# Side-chain swaps in a nanobody against small acid-soluble spore protein H

The target is small acid-soluble spore protein H (Minor), from Alicyclobacillaceae: MSTESKLREVTDSGQTVNITLSNNKPHLSDGEGVQVVTGRIVSTNSPDVVQVQQTDGAPVPVPVSRILIIE

The starting nanobody, numbered sequentially along its chain: QVQLVESGGGLVQPGGSLRLSCAASGFTFSSYTMGWFRQDPGKEREFVAALSRSGSTAAYADSVKGRFTISRDNAKNTLYLQMNNPKPEDTAVYYCARLDPGGYLREDDPDNYWGQGTQVTVSS

Structure prediction before any mutation:
Amino acid sequence: MSTESKLREVTDSGQTVNITLSNNKPHLSDGEGVQVVTGRIVSTNSPDVVQVQQTDGAPVPVPVSRILIIE
Amino acid sequence: QVQLVESGGGLVQPGGSLRLSCAASGFTFSSYTMGWFRQDPGKEREFVAALSRSGSTAAYADSVKGRFTISRDNAKNTLYLQMNNPKPEDTAVYYCARLDPGGYLREDDPDNYWGQGTQVTVSS
């Protein structure tokens, strides 16, 4: 299943997911760092960014291009 | 208390293979995304690979794609890194890591997420 197909599936179901993404620091490539965010994906006005409503925190914007793993 | 113990490092010839292991204890291993990182002295730690909680989905740094394979055995609380066709630039200390959600607050205590590391040296 592609990342885009998985993203659509979990967005539609509203399930809580564990997302691994590349670090959003200015000098990083995909190979330099990763972070994990756990929460529900909610829609945004932009196709390139989703909001993740964290289980224990504020919503965070997650660029779709930075998503490595959705589980 | 959380403990991660890496093993399997050593000297390897270019084009050979080596398998690293990470024994985990003190937490529910299957509930966490895990990763491998590496570091040379005086340099920043570099991401190598990450693996989903179930072990079904992996991500790799571009420099190791197609050569390294990350895996886990949740029944044995063990994470693995299979290193095929290693190159001299893969020489580093390799660290097993537990990757916690909401990592902003965890950057101040990196030892709670990392093992002590295992040295891999690829002969030139």

Every structure and every effect on binding described here comes from computation, not experiment.

## CDR3 near the target's Val36

Problem: Evaluate D100L against the starting design, our reference: better binder, worse binder, or equivalent?

Solution: A worse binder, by prediction. Like the aspartate before it, leucine only grazes the target's Val36, and the binder's Pro101 loses contact with target Thr38. The greasier side chain apparently finds nothing to bury against.

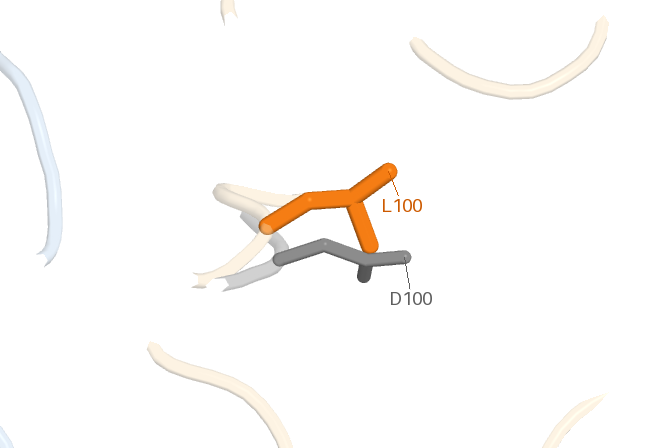
D100L, with no target residue near enough to draw; close-ups show the old side chain in gray, the new in orange and target residues in blue. The close-ups each come from a single predicted structure, whose polar contacts are dashed; the text goes by what most predictions agree on, which may be fewer bonds.

Problem: What happens to binding if we go with G102P?

Solution: Predicted binding weakens. Gly102 makes a backbone-to-backbone hydrogen bond with the target's Val36, and proline, which has no amide hydrogen, loses it. The pose shifts, and new contacts with target Lys25 and Gln35 seemingly fail to compensate.

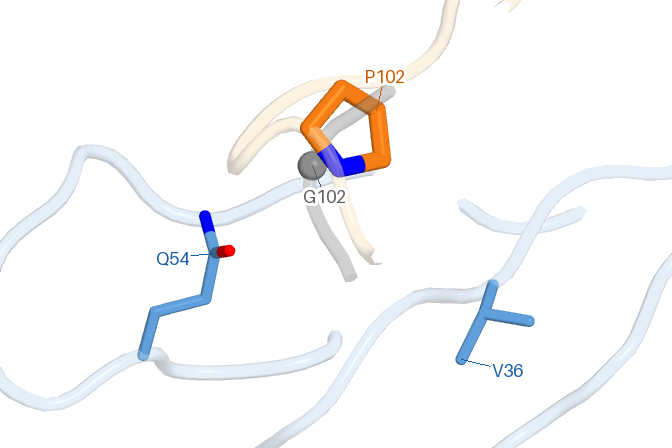
G102P with the target's Val36 and Gln54.

## CDR2 and the hydrophobic contacts

Problem: Would the binder bind better or worse after R53Q?

Solution: Far worse, the model says. Arg53 lies against the target's Asn18 and holds its C-terminal Glu71 through hydrogen bonds and a salt bridge. The mutant has no reliable binding pose, plausibly because neutral glutamine cannot pair with that acidic chain end.

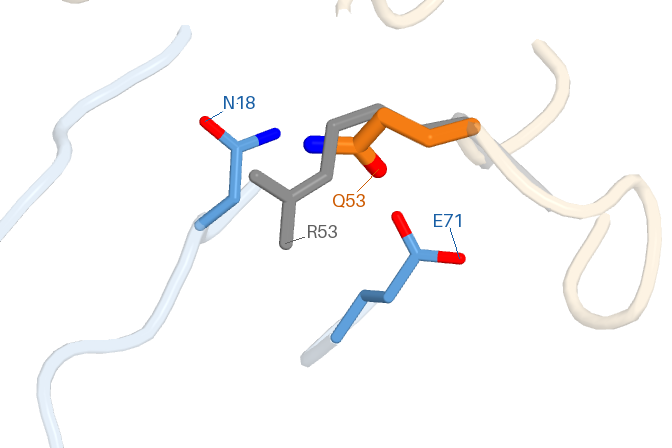
R53Q laid onto the reference pose, with the target's Asn18 and Glu71.

Problem: Is binding impaired by R53S?

Solution: Yes, severely, by prediction. Serine gives up both arginine's charge and its reach toward the target's Asn18 and Glu71, and again no dependable complex emerges.

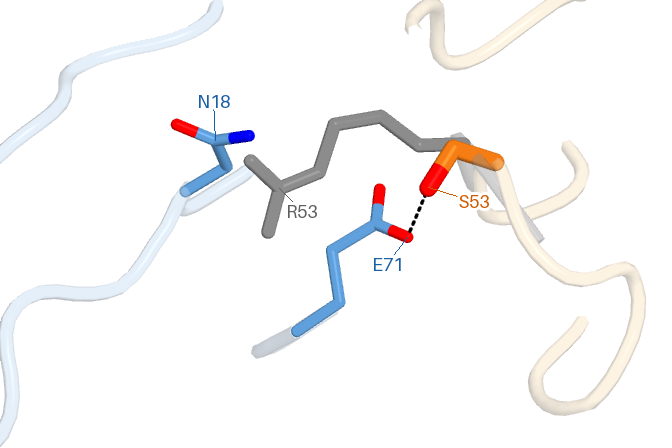
R53S with the target's Asn18 and Glu71.

Problem: Should we prioritize A50I when choosing which binders to make?

Solution: No; computed binding falls steeply. Ala50 brushes the target's Thr20 and Ile69, and the mutant cannot be placed with confidence. A light contact need not mean spare room, and branched isoleucine may not fit.

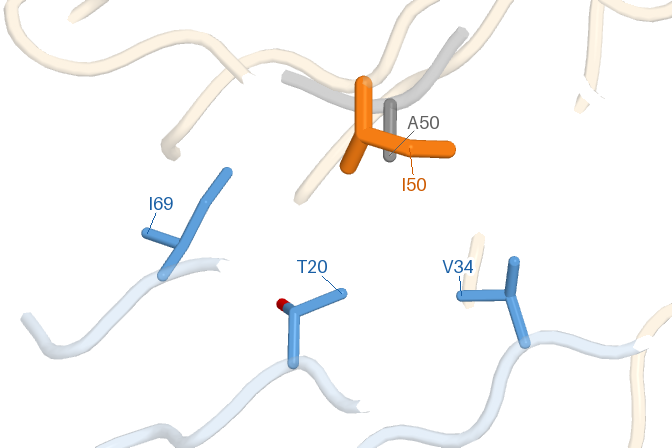
A50I with the target's Thr20, Val34 and Ile69.

Problem: If we introduce S54Y, should we expect the binder to improve?

Solution: No, expect a large decline. Ser54 hydrogen-bonds through its backbone to the target's Glu71. Tyrosine could in principle do likewise, yet the pose becomes uncertain, perhaps because the ring crowds this turn.

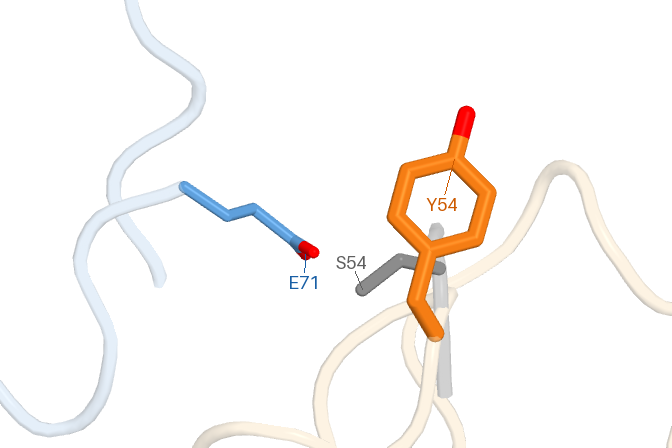
S54Y with the target's Glu71.

Problem: Evaluate L99F: better, worse, or equivalent?

Solution: Much worse, as modelled. Leu99 in CDR3 rests against the target's Val34, whereas the mutant finds no convincing pose. Both side chains are hydrophobic, so size or shape is the likelier difficulty.

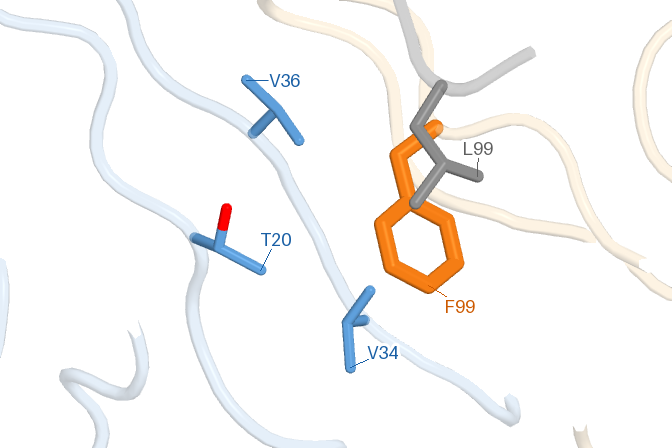
L99F with the target's Thr20, Val34 and Val36.

Problem: What happens to binding with A59M?

Solution: It is predicted to weaken sharply. Ala59 nestles against the target's Leu68 and Ile69, and with methionine the model cannot settle on a complex. A methyl group may be all this spot accommodates.

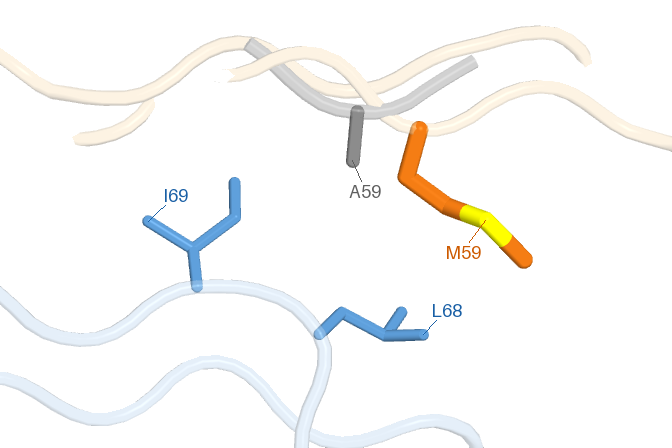
A59M with the target's Leu68 and Ile69.

## Across CDR2 and CDR3

Problem: Would the binder bind better or worse after T57S, D100N and G103E together?

Solution: Better, by prediction, and this mutant becomes the reference. Ser57 eases away from the target's Ile69, while Asn100 still only skims its Val36. Glu103 lies against target Gln54, which glycine did not reach. The binder's Gly102 and Tyr104 gain hydrogen bonds to target Gln54 and Arg66 respectively, and Leu99 meets Val36, though some packing by Arg53 and Pro101 is lost. CDR3 seems better seated, but no single swap can take the credit.

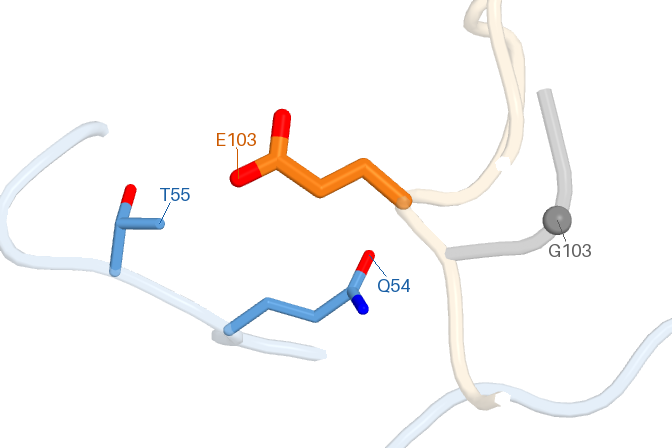
G103E, with the old binder laid onto the new pose, beside the target's Gln54 and Thr55.

Problem: Is binding impaired by P101V?

Solution: Yes, heavily, in the model. Valine keeps proline's contact with the target's Val36, but the binder's Gly102 loses its hydrogen bond to target Gln54. That seems too little to explain the drop; proline's rigidity may help shape the loop.

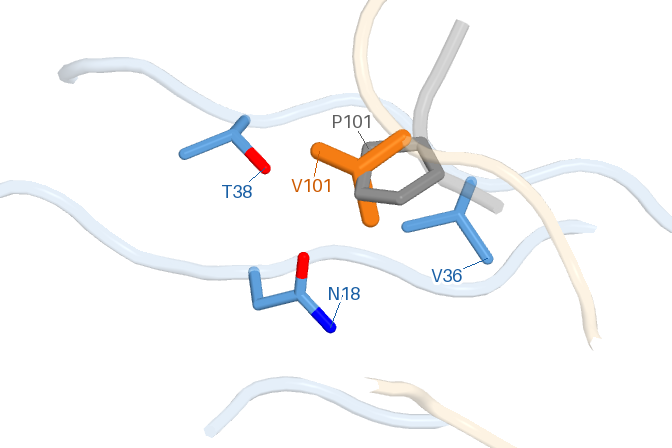
P101V with the target's Asn18, Val36 and Thr38.

Problem: Should we prioritize R53H?

Solution: No; predicted binding drops a long way, and no trustworthy pose remains. Histidine is shorter than arginine and mostly neutral. Like glutamine and serine, it probably cannot replace the salt bridge to the target's Glu71.

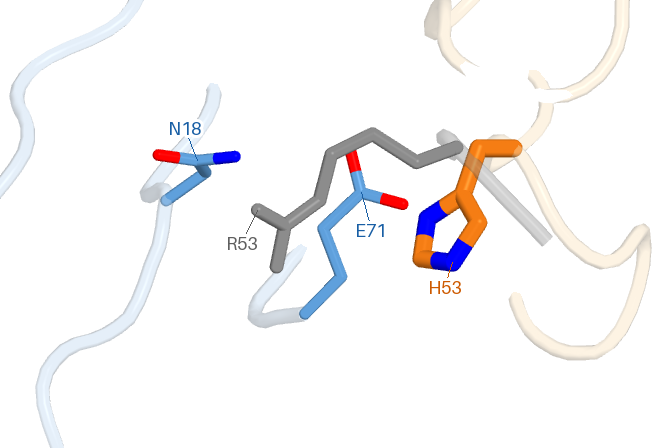
R53H with the target's Asn18 and Glu71.

Problem: If we introduce S52D, S56G and E107Q, should we expect improvement?

Solution: No, expect a steep decline. Asp52 puts a negative charge beside the target's Glu71, and the binder's Ser54 loses its hydrogen bonds to that residue. Gly56 gives up a faint contact with Glu71, while Gln107 remains at the fringe of target Lys25. Repulsion is the natural suspect, although the swaps are not tested separately.

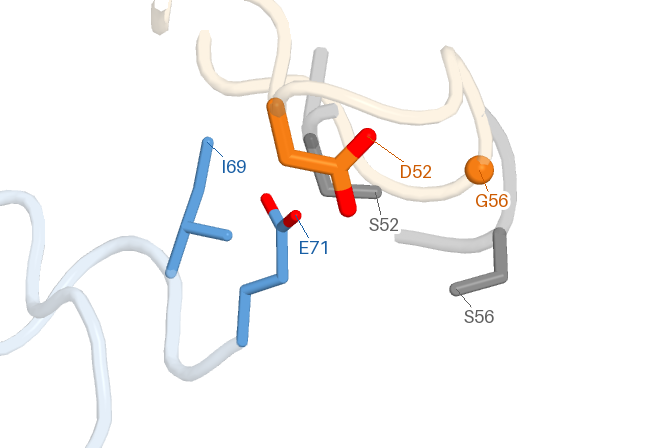
S52D and S56G with the target's Ile69 and Glu71.

## CDR3 and CDR1

Problem: Evaluate L105D: better, worse, or equivalent?

Solution: A better binder, as computed, and the new reference. Leucine hardly reaches the target's Lys25 and Gln35. Aspartate forms a salt bridge with Lys25 and a backbone hydrogen bond to Gln35, suggesting that this polar patch suits an acid. The binder's Glu103 also meets target Gly57, though Gly102 lets go of target Gln54.

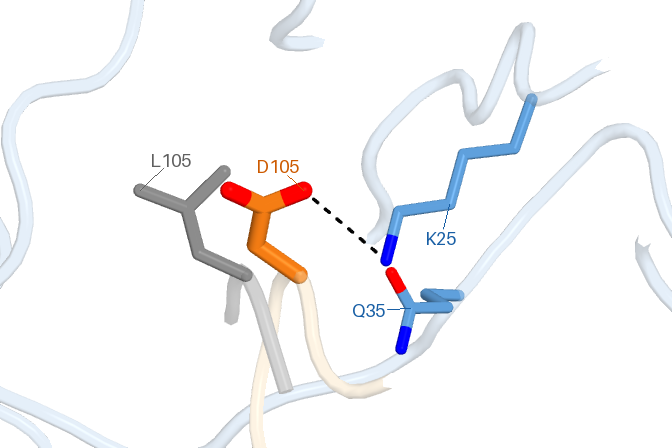
L105D with the target's Lys25 and Gln35.

Problem: What happens to binding if we go with T33S?

Solution: Modelled binding gets much weaker, with no well-defined pose. Thr33 in CDR1 hydrogen-bonds to the target's Asn18 and leans on its Val36. Serine keeps the hydroxyl, so the missing methyl probably matters, for packing or for orienting that hydroxyl.

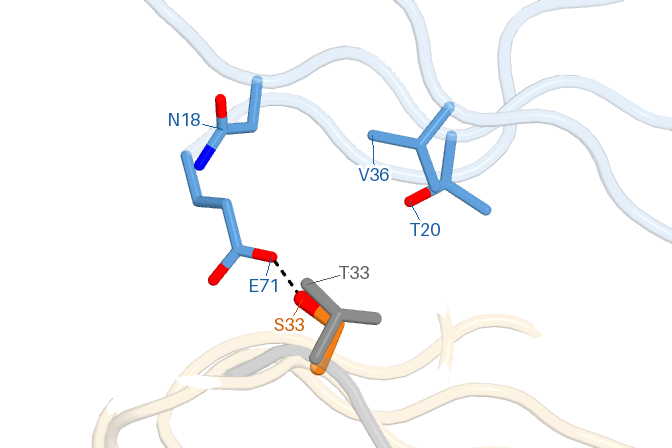
T33S with the target's Asn18, Thr20, Val36 and Glu71.

Problem: Would the binder bind better or worse after Y104I?

Solution: Better, the model predicts, so the swap joins the reference. Tyrosine lies against the target's Leu21, Gln35, Val60 and Val62 and hydrogen-bonds to its Arg66. Isoleucine keeps Leu21, Val60 and the backbone hydrogen bond to target Gln54, and adds packing with Val37, Val52 and Gln54. The binder's Asp105 now makes a salt bridge with Arg66 and a further hydrogen bond to Gln35. The branched side chain seems to fit this hydrophobic pocket better while freeing Arg66 for a charged partner.

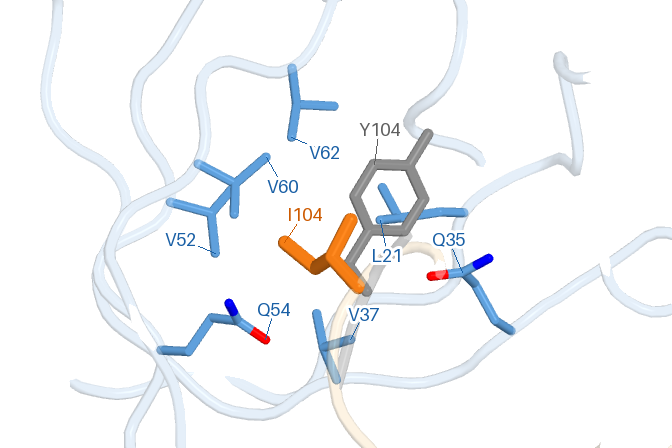
Y104I with the target's Leu21, Gln35, Val37, Val52, Gln54, Val60 and Val62.

Problem: Is binding impaired by L99F, I104Y and P110D together?

Solution: Yes, greatly, by prediction. Phe99 touches the target's Val34 as well as Val36, and position 110 makes no lasting contact before or after. Tyr104 regains its old partners but loses target Val37 and Val52, and the binder's Asp105 drops a hydrogen bond to Gln35. Phe99 and Tyr104 each fare worse in single-swap comparisons, so both probably contribute; Asp110's part is unknown.

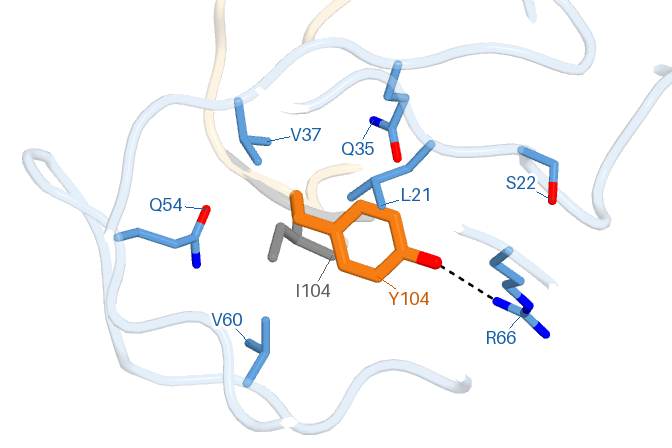
I104Y with the target's Leu21, Ser22, Gln35, Val37, Gln54, Val60 and Arg66.

Problem: Should we prioritize G102M?

Solution: No; computed binding falls sharply. The backbone hydrogen bond to the target's Val36 survives, but the pose shifts, and the binder's Ile104 slides from target Leu21 and Val37 toward Asp56 and Gly57. Taken with the proline mutant, this suggests that the loop needs glycine's small size or backbone freedom here.

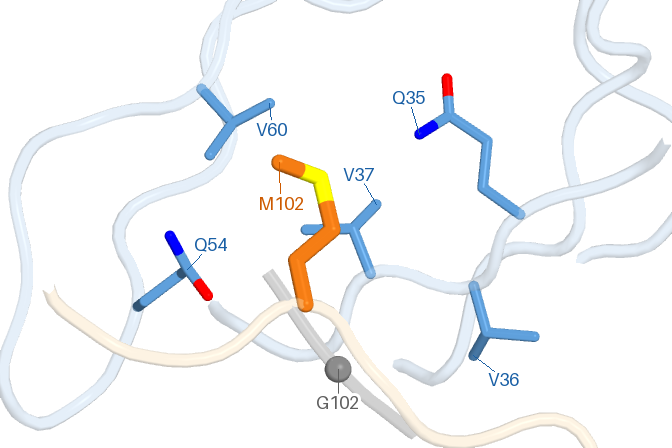
G102M with the target's Gln35, Val36, Val37, Gln54 and Val60.

## What this target wants from a binder

The best design carries T57S, D100N, G103E, Y104I and L105D. It has a confidently modelled interface and is predicted to bind far better than the start: QVQLVESGGGLVQPGGSLRLSCAASGFTFSSYTMGWFRQDPGKEREFVAALSRSGSSAAYADSVKGRFTISRDNAKNTLYLQMNNPKPEDTAVYYCARLNPGEIDREDDPDNYWGQGTQVTVSS

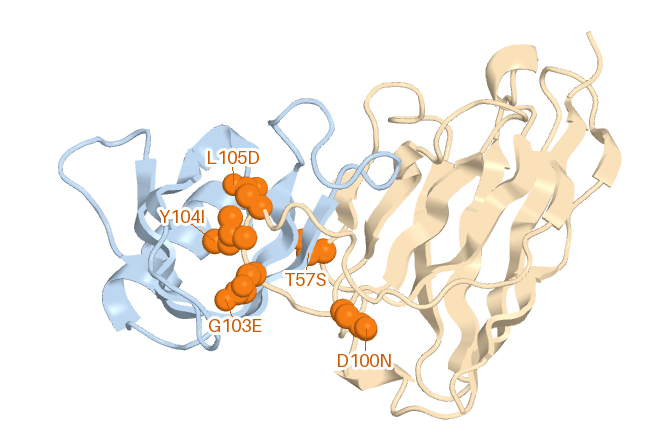
The whole final complex, with the target pale blue, the binder pale orange and side chains that differ from the start as orange spheres.

At the target's Glu71, the predictions favor arginine at binder position 53, flanked by serines at 52 and 54. Along the target's Val34 and Val36 they favor the existing fit of the binder's Phe47, Thr33, Leu99 and Pro101, with Gly102 pairing backbone to backbone. Near target Ile69, positions 50 and 59 do better as alanine.

Further along CDR3, they favor a branched aliphatic side chain at 104, in the pocket lined by target Leu21, Val37, Val52 and Val60, and an acid at 105, facing target Lys25, Gln35 and Arg66. Ser57, Asn100 and Glu103 are supported only as a group.

The predictions argue against added bulk at 50, 54, 59, 99 and 102, against trimming Thr33, against replacing Arg53 or Pro101, and, less certainly, against a negative charge beside the target's Glu71.